The starting design is a helical minibinder of 71 residues, modelled with its first and third helices lying against the strands and loops of its target, a DUF167 domain-containing protein from an unclassified Minwuia. Every structure and outcome here comes from computer prediction, with no laboratory measurement behind it.

Target sequence, possibly one domain of the protein: MLLHLHVSPGASRSRVEDWRTDPDGTQRLRVRVAAPPEKGKANRAVIRLLADVLNVAPRDIEVVRGEISRAKTVQIAGAEAELRRLLPPQPPSGAQ

Starting design: SSRLERRFYRQQNALDDLLDEGPDPAELSRRVARLRRTFRRLARIAEPRYAAALGADVAYFEPWAEAYRRQ

Modelled complex:
């Protein structure tokens, strides 16, 4: 499963938030992490948070795009339908 | 990380909160301008790849200010 994220490092605590539709129509799941902004630390914190939320191993999650950007894409191994049930529901494409 | 870097990321996080609340366009524009000023200070001392990543973070917020002004 590919998951498009907007990651906010340096938060007081790590959490998954809700979906945001950017002005270009791209939908990203908002994620906050307590880790500092250095790219390796924030990425490891994102992987740990999602692994906990999705009940998968950290090795099942890989950052495949946006390694040094807030706008990231992760690949997650597992049954997509099961994983999506553990996330906030994504709005329909083209929603306003 | 430096005090200026921490300020930059705090300003971004405050912008994300403001976007979630449905911001006044003038307030959004002022805060994006503030973020851009902090970026310019960081970019003078940052390694080029890092400066590019910081610039991309600012660029994320610019279209939001424009979109709200058009509504």
């Amino acid at each position: 499963m590919l998951l498009h994220l907007h990651v906010s490092p340096g938060a007081s605590r790590s959490r998954v938030e809700d979906w945001r539709t950017d002005p270009d129509g791209t939908q990203r799941l908002r994620v906050r992490v307590a880790a500092p902004p250095e790219k390796g630390k924030a990425n490891r914190a994102v992987i740990r948070l999602l692994a906990d939320v999705l009940n998968v191993a950290p090795r099942d999650i890989e950052v495949v795009r946006g390694e040094i950007s807030r706008a990231k894409t992760v690949q997650i191994a597992g049954a997509e339908a099961e994983l999506r049930r553990l996330l906030p529901p994504q709005p329909p494409s083209g929603a306003q | 990380s430096s005090r200026l870097e921490r300020r930059f990321y705090r300003q971004q996080n405050a912008l994300d909160d403001l976007l979630d609340e449905g911001p006044d366009p003038a307030e959004l524009s002022r805060r994006v301008a503030r973020l851009r000023r902090t970026f310019r200070r960081l970019a003078r001392i940052a390694e080029p790849r890092y400066a590019a990543a910081l610039g991309a973070d600012v660029a994320y917020f610019e279209p939001w200010a424009e979109a709200y002004r058009r509504q």

On the binder's first helix, Asp16, Asp17 and Asp20 face the target's Arg20, Arg30, Arg32 and Arg70. Gln12 and Asn13 also reach that Arg70, while Tyr9 rests on the target's Pro9 and Pro37. The third helix runs from the target's Ile68, beside binder Ala53, to its Arg20–Pro23 stretch, which binder Trp64 covers. Each step below changes binder residues in the best design so far and is compared with that design.

The first step changes aspartate 57 to tryptophan and tyrosine 60 to tryptophan, both on the third helix. Asp57 lies against the target's Arg70, and Tyr60 rests on its His6 and Asp22, hydrogen bonding to Arg20 and Asp22. The pair scores below the starting design, and the model no longer places the binder with confidence. Two bulky rings may be too much for this polar surface, though neither can be blamed individually.

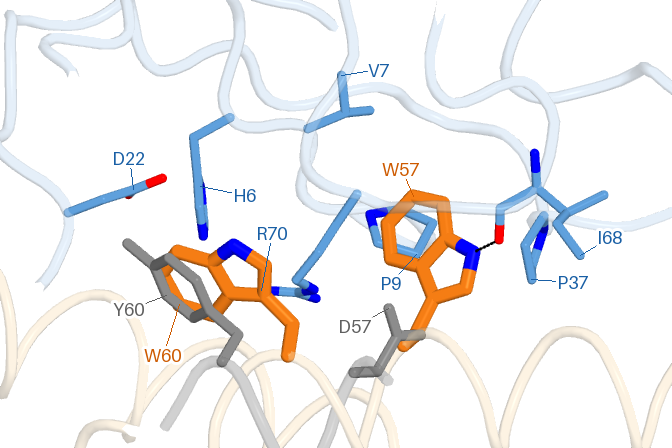
Aspartate 57 and tyrosine 60 to tryptophan near the target's His6, Asp22 and Arg70, with old side chains gray, new ones orange and target residues blue. Only one of the repeated predictions is pictured each time, with dashes for its possible hydrogen bonds; the text counts only contacts that most of the models share.

On the first helix, the next step combines asparagine 13 to aspartate, aspartate 17 to glutamine and leucine 19 to isoleucine. Asn13 hydrogen bonds to the target's Pro9 backbone and Arg70, Asp17 forms a salt bridge with its Arg32, and Leu19 leans on its Arg20. The variant scores about level with the start and is not kept. Asp13 only brushes the target's Arg32, Ile19 grazes its Arg20, Gln17 finds no lasting partner, and Asp16 loses its bond to the target's Ser8. These contacts appear dispensable, unless the relocated negative charge makes up for them.

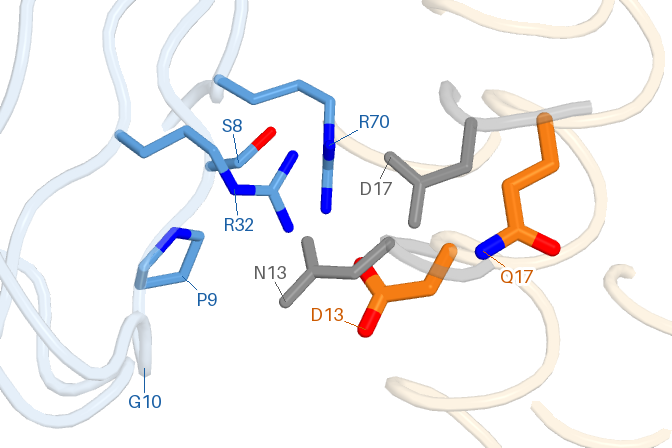
Asparagine 13 to aspartate and aspartate 17 to glutamine, with the target's Pro9, Arg32 and Arg70.

Aspartate 16 to leucine comes with aspartate 20 to threonine. Asp16 hydrogen bonds to the target's His6 and Ser8 and pairs with its Arg20 and Arg70; Asp20 forms salt bridges with its Arg20 and Arg30. Together the changes are expected to reduce affinity greatly, and no reliable binding arrangement emerges. Removing two carboxylates probably leaves the target's arginine cluster short of counter-charge.

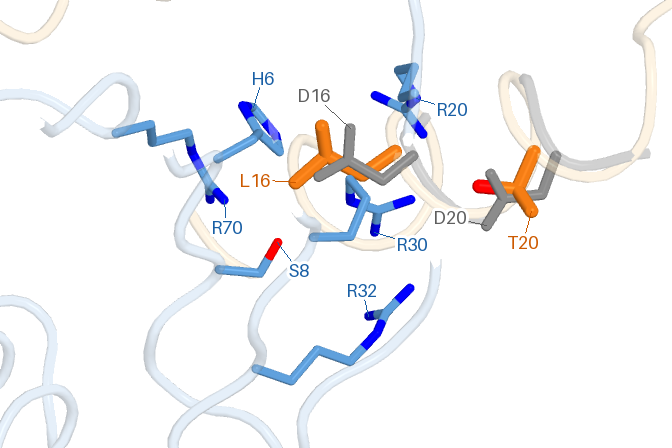
Aspartate 16 to leucine and aspartate 20 to threonine, overlaid on the earlier pose near the target's His6, Arg20, Arg30 and Arg70.

Next come aspartate 20 to tyrosine, arginine 49 to phenylalanine and tyrosine 60 to alanine. Asp20 holds the salt bridges just described, Arg49 skims the target's Ile68, and Tyr60 covers its His6 and Asp22. This set scores far below the start, with the binder's position left uncertain. Losing both a charge and a packing ring is a plausible cause, but the contributions cannot be separated.

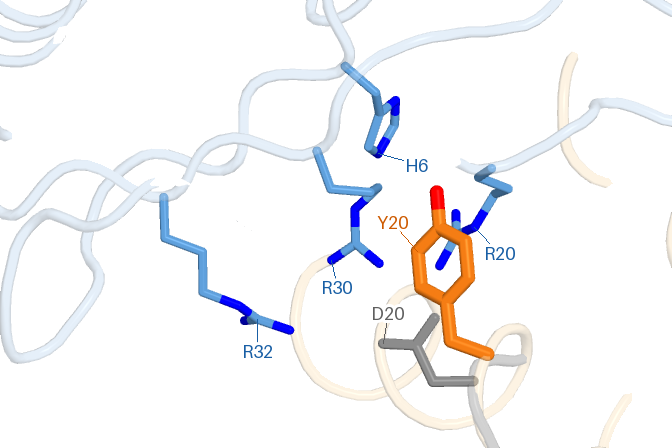
Aspartate 20 to tyrosine, overlaid on the earlier pose beside the target's Arg20, Arg30 and Arg32.

Another step pairs asparagine 13 to phenylalanine with leucine 19 to tryptophan, replacing the binder's links to the target's Pro9 backbone and Arg70 at one site and to its Arg20 at the other. The pair is computed to be strongly unfavorable and gives no dependable pose. Since aspartate and isoleucine were tolerated here, bulk is a likelier problem than the lost contacts.

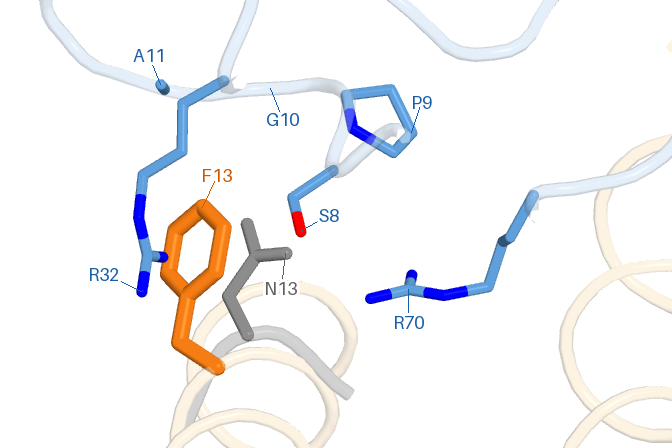
Asparagine 13 to phenylalanine, with the target's Ser8, Pro9, Arg32 and Arg70.

Proline 63 to alanine alters a third-helix residue that sits against the target's Pro23. The change is computed to be favorable, and this variant becomes the best design so far. Ala63 touches the same proline, so the contacts do not explain the gain. Proline lacks the backbone NH that helical hydrogen bonding uses, and alanine may steady the helix just before Trp64.

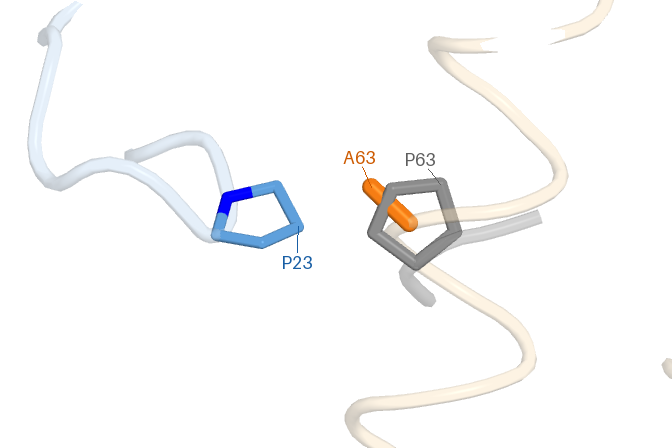
Proline 63 to alanine beside the target's Pro23.

Tyrosine 60 to phenylalanine removes only the hydroxyl from a side chain that hydrogen bonds to the target's Arg20 and Asp22. Predicted affinity is essentially unchanged, and tyrosine stays. Phe60 still rests on the target's His6 and Asp22, although those hydrogen bonds vanish and binder Asp16 and Leu19 lose some contact with its Arg20. The hydroxyl seems to add little, so whatever this position contributes probably comes from the ring.

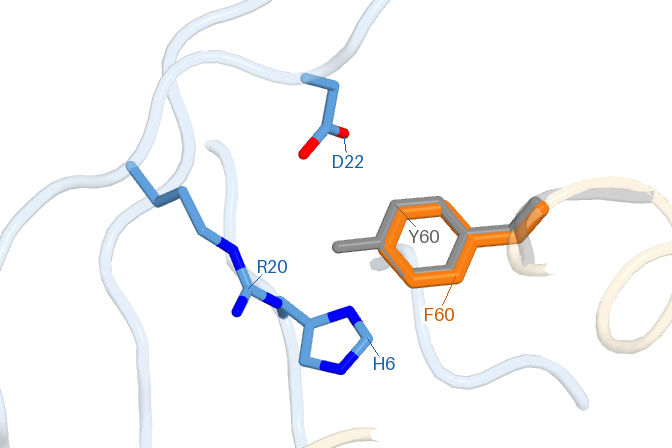
Tyrosine 60 to phenylalanine among the target's His6, Arg20 and Asp22.

Tyrosine 50 to leucine is tried with phenylalanine 61 to tyrosine, both on the third helix. Tyr50 presses on the target's Ile68, whereas Phe61 has no regular target partner. The pair scores above the best design so far, and both changes are carried forward. Leu50 makes only glancing contact with the target's Ile68, as does Tyr61 with its His6 and Arg70. Meanwhile Asp16 loses its packing on the target's His6 and its links to Arg20, and Asp20 comes near the like-charged target Glu17. These contacts offer no clear reason for the improvement.

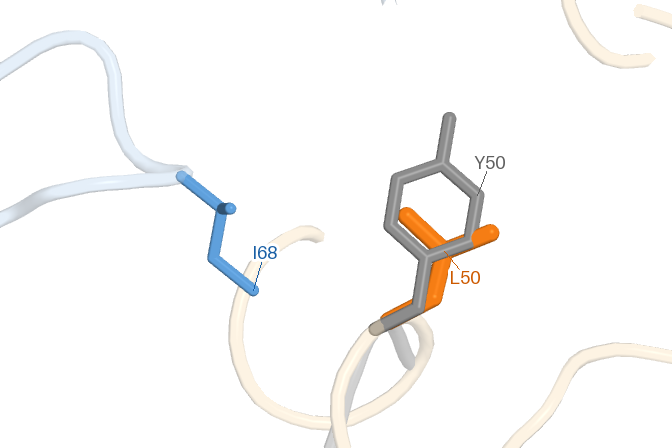
Tyrosine 50 to leucine next to the target's Ile68.

Arginine 49 to phenylalanine now appears alone, at a position that just reaches the target's Ile68. It is expected to reduce affinity and is dropped. Phe49 gets no better hold on the isoleucine, and a new hydrogen bond from Asp57 to the target's Ser69 does not rescue it. A flexible, charged side chain may suit this edge better than a greasy ring with little to cover.

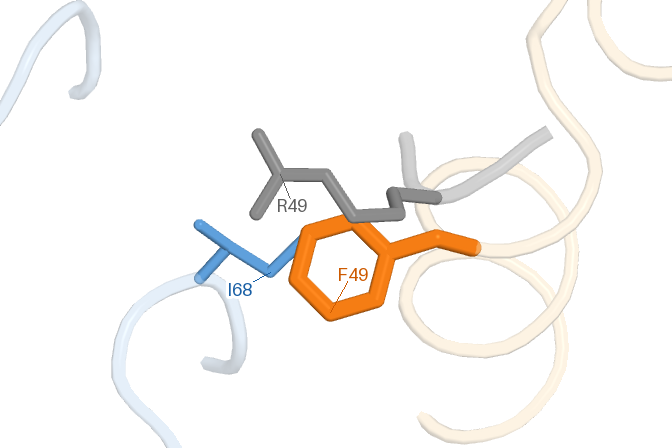
Arginine 49 to phenylalanine near the target's Ile68.

Further along that helix, alanine 56 to glutamate lengthens a side chain that hardly reaches the target's Ser69. This scores above the best design so far and is adopted. Glu56 hydrogen bonds to the serine, apparently using its reach to put an acceptor beside the loop. Its negative charge may also suit the neighborhood of the target's Arg70.

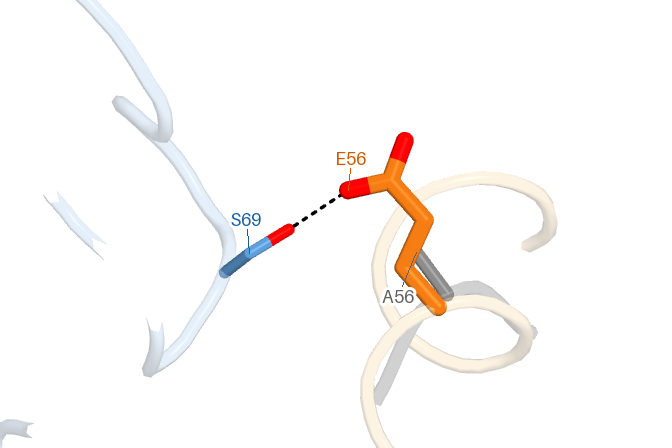
Alanine 56 to glutamate beside the target's Ser69.

The following step makes three changes: aspartate 16 to glycine, leucine 19 to phenylalanine and arginine 49 to alanine. Asp16 still bonds to the target's His6, Ser8 and Arg70, while Leu19 and Arg49 lightly touch its Arg20 and Ile68, respectively. The combination is computed to be highly unfavorable, and the model cannot settle on a complex. Glycine removes the carboxylate and tends to loosen helices, making it the leading suspect, though it is not tested alone.

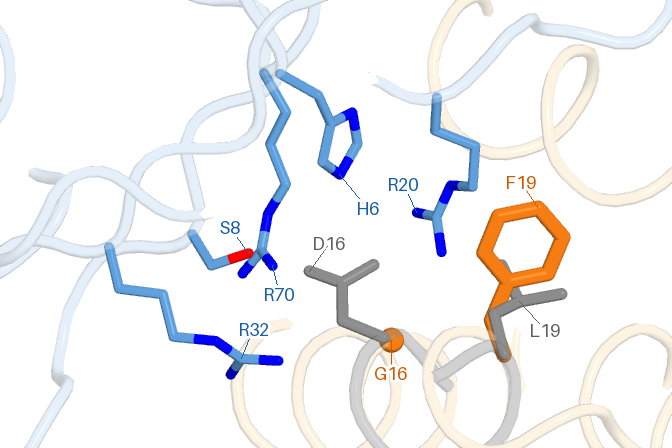
Aspartate 16 to glycine and leucine 19 to phenylalanine, overlaid on the earlier pose near the target's His6, Ser8, Arg20 and Arg70.

Leucine 4 to isoleucine, arginine 6 to glutamine and glutamate 21 to arginine all replace first-helix residues with no consistent target contact. The set is expected to enhance affinity, and all three are kept. Gln6 hydrogen bonds to the target's Glu38, while Ile4 and Arg21 remain without steady partners. The new bond may help despite binder Glu5 now sitting near that same negative charge, but the credit belongs to the group.

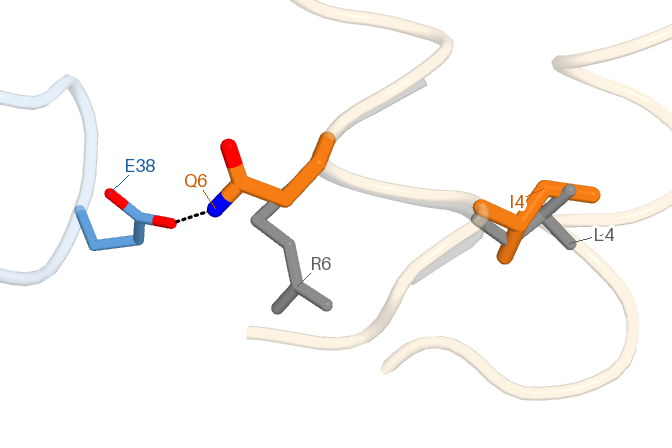
Arginine 6 to glutamine and leucine 4 to isoleucine, with the target's Glu38.

Aspartate 16 to arginine reverses the charge of the residue linking the target's His6, Ser8 and Arg70. The variant scores far below the best design so far and has no trustworthy docked position. A long, positive side chain would probably be crowded here and repelled by the target's arginines. This single change shows that the position matters, consistent with the earlier variants carrying leucine or glycine there.

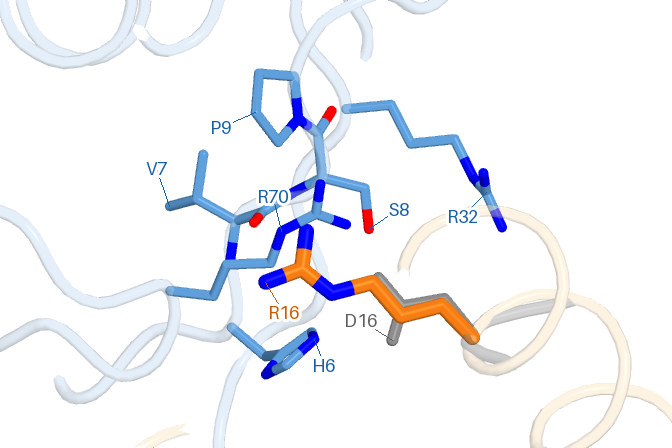
Aspartate 16 to arginine, overlaid on the earlier pose among the target's His6, Ser8, Arg32 and Arg70.

Glutamate 56 to lysine swaps the charge of the side chain bonded to the target's Ser69. The change is computed to be unfavorable, so glutamate remains. Lys56 makes no persistent contact, and the backbone hydrogen bond between binder Ala53 and that serine also disappears. With alanine and lysine both behind glutamate, the site seems to prefer an acidic acceptor, and length alone is not enough.

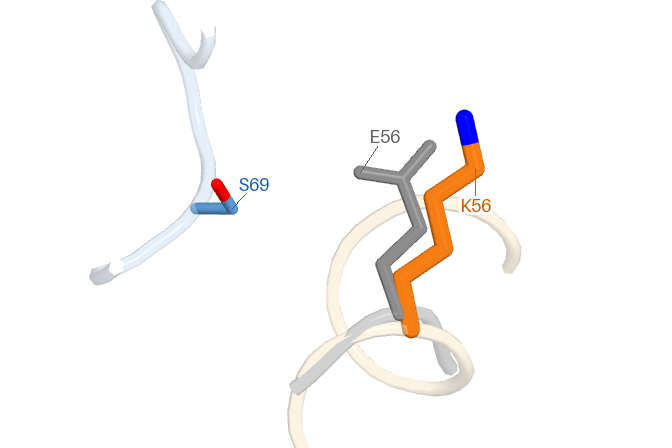
Glutamate 56 to lysine near the target's Ser69.

Aspartate 57 to asparagine keeps the shape but removes the charge of a residue that now nestles against the target's Ser69 and Arg70 and hydrogen bonds to the latter's backbone. It is expected to reduce affinity sharply. Asn57 retains that bond but loses the packing. Binder Ala53 and Tyr60 lose their bonds to the target's Ser69 and Arg20, respectively, while Tyr9 gains a backbone hydrogen bond with its Arg70. The negative charge probably helps seat this helix, even though no salt bridge is seen.

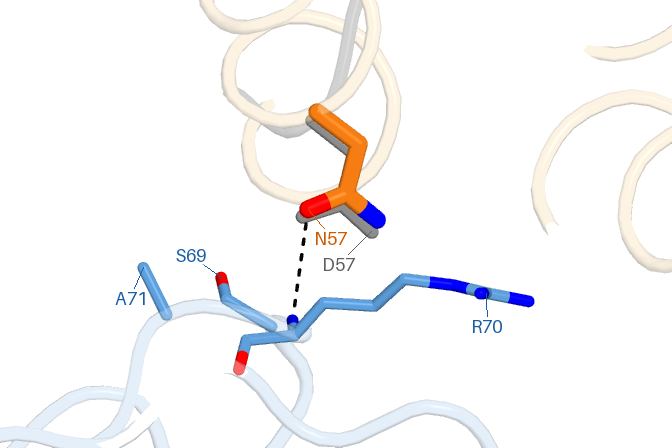
Aspartate 57 to asparagine, with the target's Ser69, Arg70 and Ala71.

Asparagine 13 to tyrosine is combined with leucine 50 to glycine and tryptophan 64 to leucine. Asn13 bonds to the target's Pro9 backbone and Arg70, Leu50 grazes its Ile68, and Trp64 spans its Arg20 through Pro23. The result scores far below the best design so far, with no convincing placement. Crowding at 13, a loosened helix at 50 or lost packing at 64 could each be responsible.

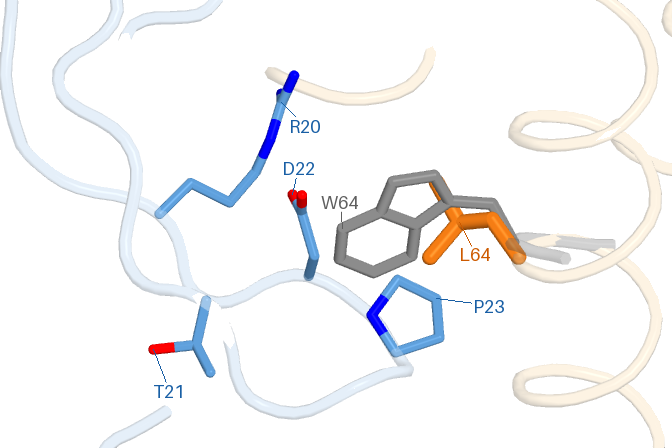
Tryptophan 64 to leucine, overlaid on the earlier pose against the target's Arg20, Thr21, Asp22 and Pro23.

The overall best design carries Ile4, Gln6, Arg21, Leu50, Glu56, Tyr61 and Ala63. It scores far above the start, and its interface is predicted with confidence.

Final design: SSRIEQRFYRQQNALDDLLDRGPDPAELSRRVARLRRTFRRLARIAEPRLAAALGEDVAYYEAWAEAYRRQ

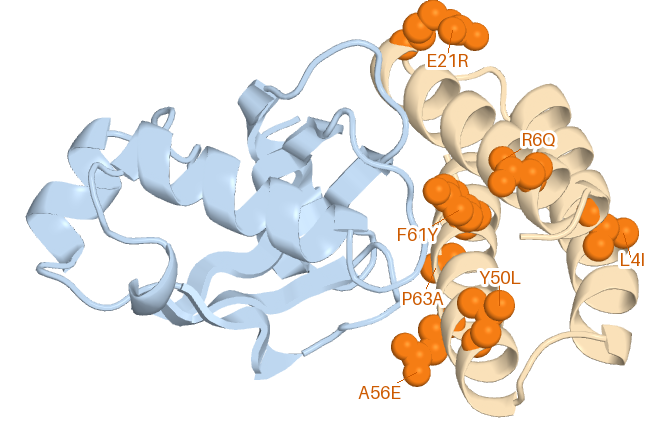
The final complex, with the target pale blue, the binder pale orange and the side chains that differ from the start as orange spheres.

For this target, the predictions favor acidic side chains facing its arginine-rich surface. The clearest cases are binder Asp16, beside the target's His6, Ser8 and Arg70, and Asp57 and Glu56 along its Ser69–Arg70 loop. Asp20, facing the target's Arg20, Arg30 and Arg32, also looks worth keeping, though it was only changed alongside other residues.

Around those charges, the predictions favor tyrosine or phenylalanine at binder position 60, alanine over proline at 63 and arginine over phenylalanine at 49. More tentatively, they support tryptophan at 64 over the target's Arg20–Pro23 stretch, a small polar residue at 13 and glutamine at 6 near its Glu38. They argue against positive charge at 16 or 56, against neutralizing 57 and, on the evidence of combined changes, against large aromatic rings at 13, 19 and 20 or glycine in the contact helices.